# Changing an antibody Fv against a cupin protein

The target is a cupin domain-containing protein from Pseudomonadota, and the sequence used may be only one domain of it.

Target sequence: MSTSKPKIACSHLADSQWERKGLRGFLEYRDLGVVEATEGRFGANVGRAFQAFKPGADAPMHYHTVGFHLTYVLKGWSRSYYEGLGEVVLRAGDCLTYEGEIPQAHLEYSEDFEVLQVTMPADFPTVPIDRK

Starting antibody: VH: DVQLQESGPSLVKPSQTLSLTCSVTGDSIRFRFWSWIRKFPGNRLEYMGYVFTSKRKYYNPSLKSRISITRDTSKNQYYLDLNSVTTEDTATYYCANISLSYWGQGTLVTVSA VL: DIVLTQSPATLSVTPGNSVSLSCRASQSIYENLHWYQQKSHESPRLLIKYADTLVSGIPSRFSGSGSGTDFTLSINSVETEDFGMYFCQQSLFVPYTFGGGTKLEIK

Co-folded model of the target and the binder:
Amino acid sequence: MSTSKPKIACSHLADSQWERKGLRGFLEYRDLGVVEATEGRFGANVGRAFQAFKPGADAPMHYHTVGFHLTYVLKGWSRSYYEGLGEVVLRAGDCLTYEGEIPQAHLEYSEDFEVLQVTMPADFPTVPIDRK
Amino acid sequence: DVQLQESGPSLVKPSQTLSLTCSVTGDSIRFRFWSWIRKFPGNRLEYMGYVFTSKRKYYNPSLKSRISITRDTSKNQYYLDLNSVTTEDTATYYCANISLSYWGQGTLVTVSA
Amino acid sequence: DIVLTQSPATLSVTPGNSVSLSCRASQSIYENLHWYQQKSHESPRLLIKYADTLVSGIPSRFSGSGSGTDFTLSINSVETEDFGMYFCQQSLFVPYTFGGGTKLEIK
Repeated sequence: MSTSKPKIACSHLADSQWERKGLRGFLEYRDLGVVEATEGRFGANVGRAFQAFKPGADAPMHYHTVGFHLTYVLKGWSRSYYEGLGEVVLRAGDCLTYEGEIPQAHLEYSEDFEVLQVTMPADFPTVPIDRK
Repeated sequence: DVQLQESGPSLVKPSQTLSLTCSVTGDSIRFRFWSWIRKFPGNRLEYMGYVFTSKRKYYNPSLKSRISITRDTSKNQYYLDLNSVTTEDTATYYCANISLSYWGQGTLVTVSA
Repeated sequence: DIVLTQSPATLSVTPGNSVSLSCRASQSIYENLHWYQQKSHESPRLLIKYADTLVSGIPSRFSGSGSGTDFTLSINSVETEDFGMYFCQQSLFVPYTFGGGTKLEIK
């Protein structure tokens, strides 16, 4: 029997597991089934804070090499810097989307911060930016 | 199942360009990142860089302008060019996906006069 | 670049005994540390991703732990097929970097 990927992924919050495996050590992530359903063409997860994060001025600058990146805040707020936009606070219901390689830094998250993230592709590199 | 296979010369003379091909089967190279890694004698591994599109690439600064990584989606292949090689570029070269979970079998390239 | 330091360089063990391999990062990489096995004439084989997640198809005698800067690969009851080189690799930032390796050999 063929092991074709399902065309439909359904993720109920009540049955979800939260993993501390990802790019950030202060967020835990809930898988939404998108990676498996799309064979890695798209990634999506819900991240939520499990500890305080407030590096402020010491936040490292970096960019992600992506084809597409969407951030939609579900709870709380985040304070970040994006080149071309400046410092921005995203609160529940706010969305930020970009393509390519946008220099950014994450300055602070609220203790109840929760966010949906969507990317293309699911796996992408992060490039540090030296500040001198 | 994704499979990667390196191909190219096993011997290159100093000052020449080392050129390798990675052939990918079981998945399209379009819309994904693809890597080159090398392993020197003595077991040191070096990440060389990746390609996503013609404008979205990364080259390890240790290789500076000597390296070029390109792709051909119609052939489902991507390529490594390393210019001006020396004996210090003797290594086994691997292609891999961005998460380094799938690797080719590796190809030993010797640089000698 | 983020430097990964593996210790010991060589570890001699009798099959059936358990071992632990160390990897230390020059800065916090959170959980972005992965472990590979490489046997002679083979490609690296991913064993553990994100510090502690066992890759599908890898024997359960392998496990990983740690976060931040200090990481450990553990092999419970080493088998003869486990001898070879072990590398850690970080994926927080490019260039991705590897540890210098630990050679696991029969005592």

The site combined a loop around Lys21, residues near Gly40 and Thr65, and the stretch from Met120 to Pro128. Antibody residues carry H: (heavy chain) or L: (light chain), target residues have no prefix, and numbering is sequential along each chain.

All structures and binding effects here were computed from predictions of the interface, not measured. Each variant was built on and compared with the parent sequence, the best design up to that point.

## H:F33Y and L:L92K

H:Phe33, in CDR-H1, lay against Thr65, Pro121, Phe124 and Pro125, while L:Leu92, in CDR-L3, grazed Leu23 and Thr126. The variant was a much poorer predicted binder and was discarded. It could not be placed reliably on the target. A hydroxyl or a charge may have been costly in these largely nonpolar surroundings.

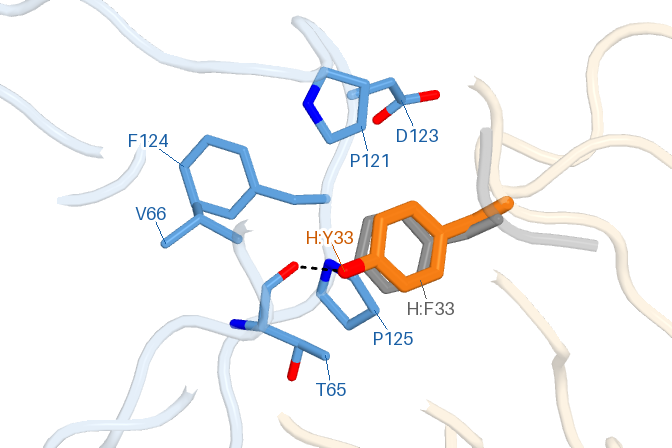
H:F33Y near Thr65, Pro121 and Phe124, with the old side chain gray, the new one orange and target residues blue. Each close-up shows one of several predicted models, with close polar atoms joined by dashes; the text goes by what most predictions agree on, which may be fewer bonds.

## L:L92H and L:F93L

These changes replaced L:Leu92 and its neighbor L:Phe93, whose ring rested on Thr126 and Pro128. A far poorer predicted binder resulted, with no dependable structure. Aromatic rings stack well on proline, so losing this one may have mattered, although the histidine could also have been responsible.

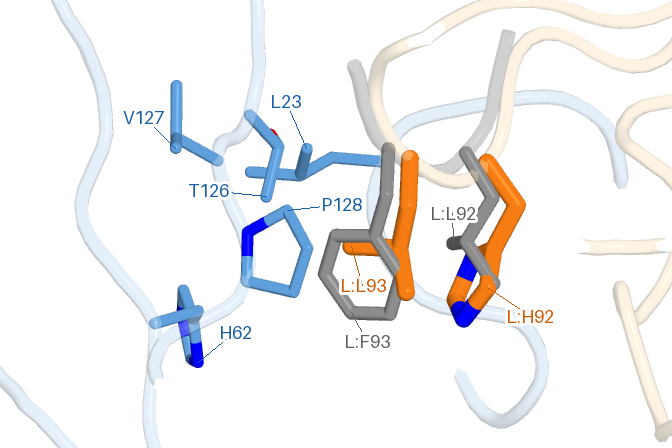
L:L92H and L:F93L beside Leu23, Thr126 and Pro128.

## H:F33M, L:E31Q and L:N32Y

Methionine replaced H:Phe33 at the patch around Pro121. In CDR-L1, L:Glu31 had brushed Arg20 and Gly25, and L:Asn32 had hydrogen-bonded to the Gly22 backbone. This combination was also a much poorer predicted binder, and its placement was uncertain. Tyrosine may have been too bulky so close to the target's backbone.

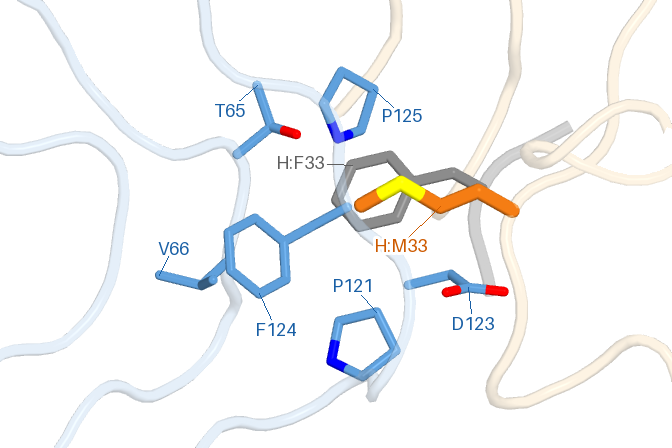
H:F33M among Thr65, Pro121, Phe124 and Pro125.

## H:F31W and H:R32K

In CDR-H1, H:Phe31 touched Met120. H:Arg32 lay against Gly40 and hydrogen-bonded to the backbones of Glu39 and Gly40, close to the similarly charged Arg41. The variant was a comparable predicted binder, so the parent sequence stayed.

Tryptophan still touched Met120, and lysine kept the Glu39 bond and Gly40 packing but lost the other bond. Elsewhere, H:Arg56 gained a salt bridge to Glu101 and L:Glu31 settled against Arg20. These conservative changes seemed to preserve what mattered.

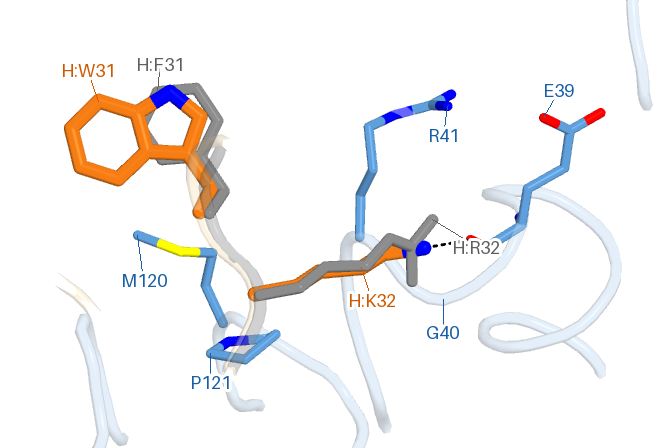
H:F31W and H:R32K near Glu39, Gly40, Arg41 and Met120.

## H:Y58R and L:E31D

Both original residues made only glancing contact, H:Tyr58 of CDR-H2 with Val127 and L:Glu31 with Arg20 and Gly25. The pair gave a far poorer predicted binder with no credible binding arrangement. Such faint contacts did not explain the size of the loss.

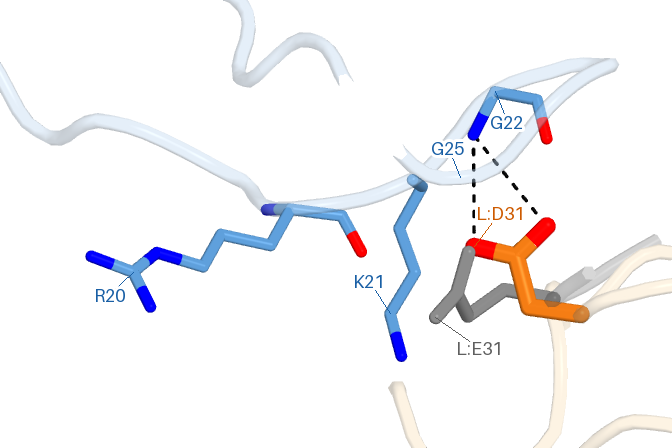
L:E31D beside Arg20, Lys21 and Gly25.

## H:K57N and L:F93L

H:Lys57, in CDR-H2, had no consistent contact with the target, whereas L:Phe93 covered Thr126 and Pro128. The variant was a much poorer predicted binder and lacked a trustworthy structure. Leucine at L:93 had now fared badly with two different partners, which suggested, without proving, that the ring was needed.

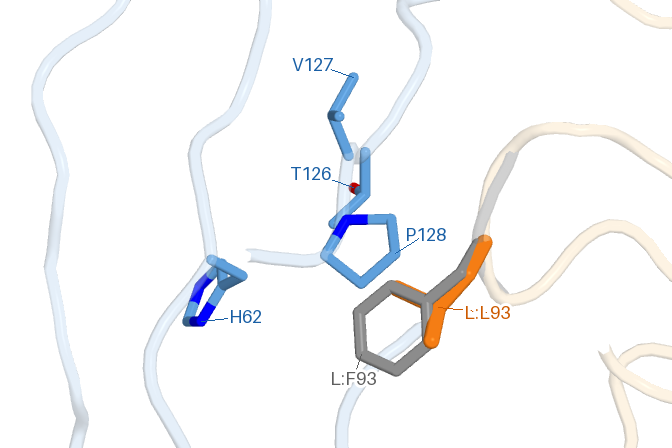
L:F93L next to Thr126 and Pro128.

## L:F93Y and L:V94T

Here L:Phe93 gained a hydroxyl, and threonine replaced L:Val94, which touched Val127 and shared a backbone hydrogen bond with Thr126. Together they made a far poorer predicted binder that could not be positioned with confidence. Threonine resembles valine in shape but is polar, which may have suited Val127 badly. This variant alone could not separate the two changes.

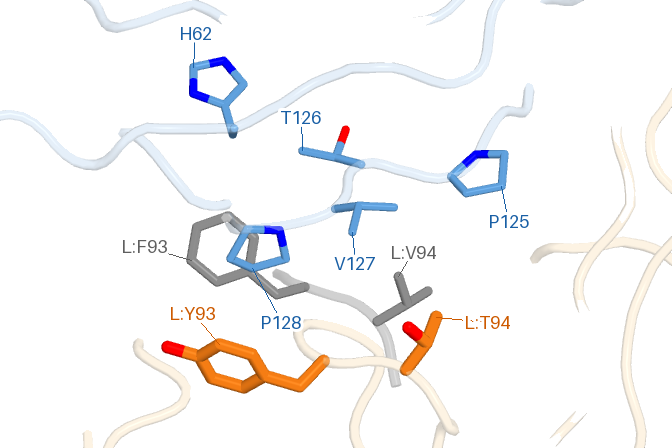
L:F93Y and L:V94T along Thr126, Val127 and Pro128.

## H:R56G and L:Y96N

H:Arg56, in CDR-H2, leaned on Thr65 and hydrogen-bonded to the Val66 backbone. L:Tyr96, in CDR-L3, just reached Pro125. Shrinking both produced a much poorer predicted binder and no reliable complex. Glycine could not supply arginine's side-chain bond and may also have loosened the loop.

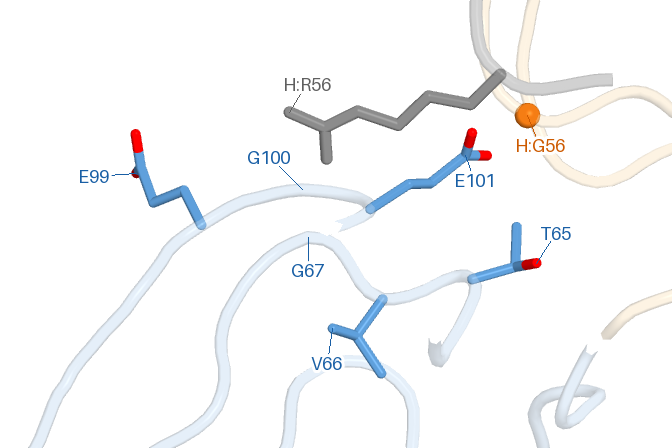
H:R56G near Thr65, Val66 and Glu101.

## H:F52W, H:R56K and L:Y30L

H:Phe52, in CDR-H2, sat against Gly67 and Pro121, near the bond from H:Arg56 to Val66. L:Tyr30, in CDR-L1, covered Gly25. Again the result was a far poorer predicted binder with an unresolved placement. Tryptophan may have been too large, lysine a weaker substitute for arginine's bonding, or leucine a poor cover for flat glycine.

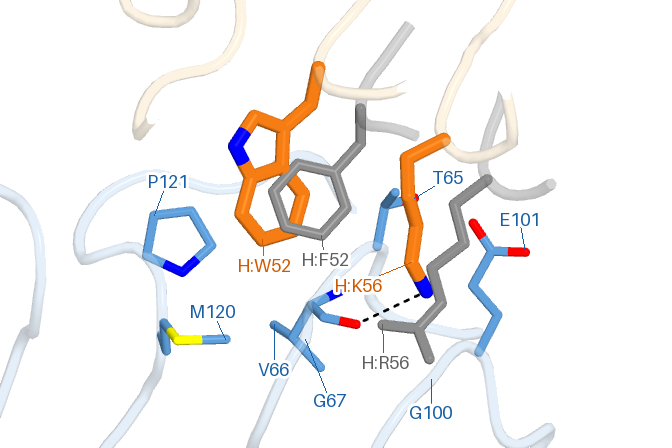
H:F52W and H:R56K around Thr65, Val66, Gly67 and Pro121.

## H:I98F and L:N32G

H:Ile98, in CDR-H3, contacted Asp123 and Pro125, and L:Asn32 bonded to Gly22. The variant proved a much poorer predicted binder, without a dependable structure. Phenylalanine may have crowded the target, while glycine left no side chain to engage the Gly22 loop.

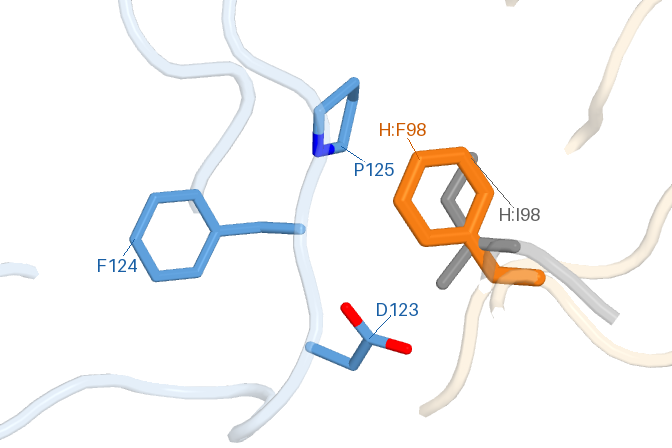
H:I98F beside Asp123, Phe124 and Pro125.

## L:E31M and L:F93Y

Methionine replaced L:Glu31, which skimmed Arg20 and Gly25, and tyrosine replaced L:Phe93 over Thr126 and Pro128. This variant was a better predicted binder and became the parent sequence.

L:Met31 now lay against Lys21, plausibly because its flexible, nonpolar chain suited lysine's hydrocarbon stem. L:Tyr93 kept both contacts of the old ring. Neither change could be credited alone, but tyrosine's acceptance here pointed toward L:V94T as the likelier problem earlier.

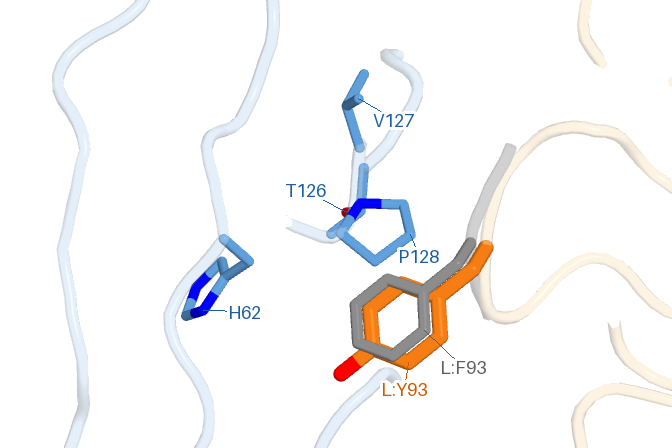
L:F93Y with Thr126, Val127 and Pro128.

## L:Y30G and L:Y93T

These changes removed two rings, that of L:Tyr30 from Gly25 and that of L:Tyr93 from Thr126 and Pro128. The outcome was a far poorer predicted binder with no convincing placement, and it was dropped. The small replacements probably left too little surface to cover either spot.

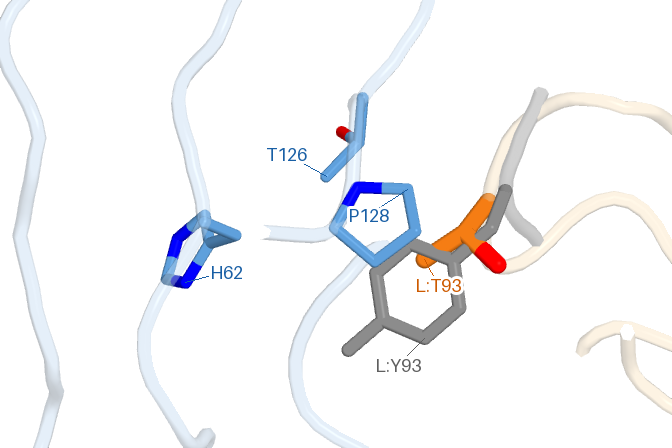
L:Y93T near Thr126 and Pro128.

## H:F33I, H:K55R and L:N32K

H:Phe33 occupied the patch formed by Thr65, Pro121, Phe124 and Pro125. H:Lys55, in CDR-H2, had no stable contact, and L:Asn32 bonded to Gly22. The variant was a much better predicted binder, and all three changes were carried forward.

H:Ile33 retained every contact except Pro125, and H:Phe52 took over from H:Arg56 in packing against Thr65. H:Arg55 grazed Glu101, while L:Lys32 gave up the Gly22 bond and rested on Leu23. Compact, branched isoleucine may have let its neighbors fit more closely than tyrosine or methionine would, but no change was isolated.

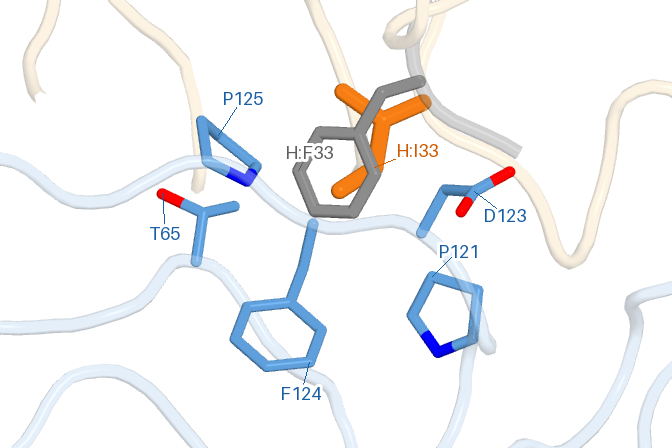
H:F33I among Thr65, Pro121 and Phe124.

## H:R32K and L:K32Q

H:Arg32 still touched Gly40 and bonded to the Glu39 and Gly40 backbones, while L:Lys32 rested on Leu23. Changing both gave a better predicted binder, which became the parent sequence.

H:Lys32 kept the Glu39 bond and Gly40 packing. L:Gln32 kept Leu23 and added hydrogen bonds to the Lys21 and Gly22 backbones, apparently combining reach with an amide suited to backbone bonding. Since H:R32K had earlier belonged to a neutral variant, glutamine was the likelier source of the gain.

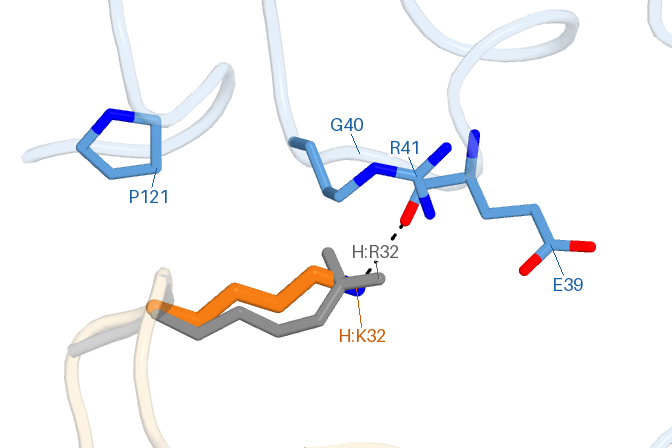
H:R32K beside Glu39, Gly40 and Arg41.

## The resulting design

That variant was the best overall and a much better predicted binder than the start, with a confidently modelled interface. It carried H:R32K, H:F33I, H:K55R, L:E31M, L:N32Q and L:F93Y.

Final antibody: VH: DVQLQESGPSLVKPSQTLSLTCSVTGDSIRFKIWSWIRKFPGNRLEYMGYVFTSRRKYYNPSLKSRISITRDTSKNQYYLDLNSVTTEDTATYYCANISLSYWGQGTLVTVSA VL: DIVLTQSPATLSVTPGNSVSLSCRASQSIYMQLHWYQQKSHESPRLLIKYADTLVSGIPSRFSGSGSGTDFTLSINSVETEDFGMYFCQQSLYVPYTFGGGTKLEIK

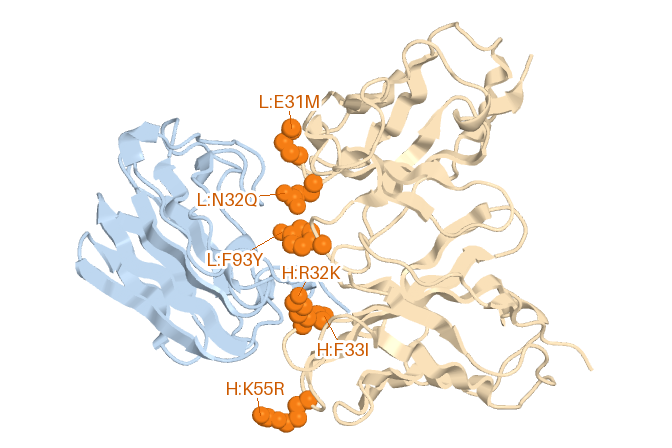
The final complex, with the target pale blue, the antibody pale orange and side chains that differ from the start as orange spheres.

## What this target wants from a binder

The predictions favored nonpolar packing around Thr65 and Pro121 to Pro125, supplied by isoleucines at H:33 and H:98 and the rings of H:Tyr50 and H:Phe52. H:Tyr50 also hydrogen-bonded to Thr65. Further along, they favored an aromatic residue at L:93 over Thr126 and Pro128, with L:Val94 bonding to the Thr126 backbone and joining H:Tyr58 against Val127.

At the Lys21 loop, the preferred set was methionine at L:31, glutamine at L:32 and a ring at L:30 over Gly25. Lys21 also received packing from L:Tyr50, a salt bridge from L:Asp52 and a hydrogen bond from L:Thr53. Exposed backbone elsewhere suited long hydrogen-bond donors: arginine at H:56 for Val66, and lysine or arginine at H:32 for Glu39.

The predictions disfavored variants that removed the rings at L:30 or L:93, enlarged H:52 or H:98, replaced H:Arg56, or put polar residues at L:92 or L:94. Because every variant combined changes, these are cautions about each position rather than firm rules.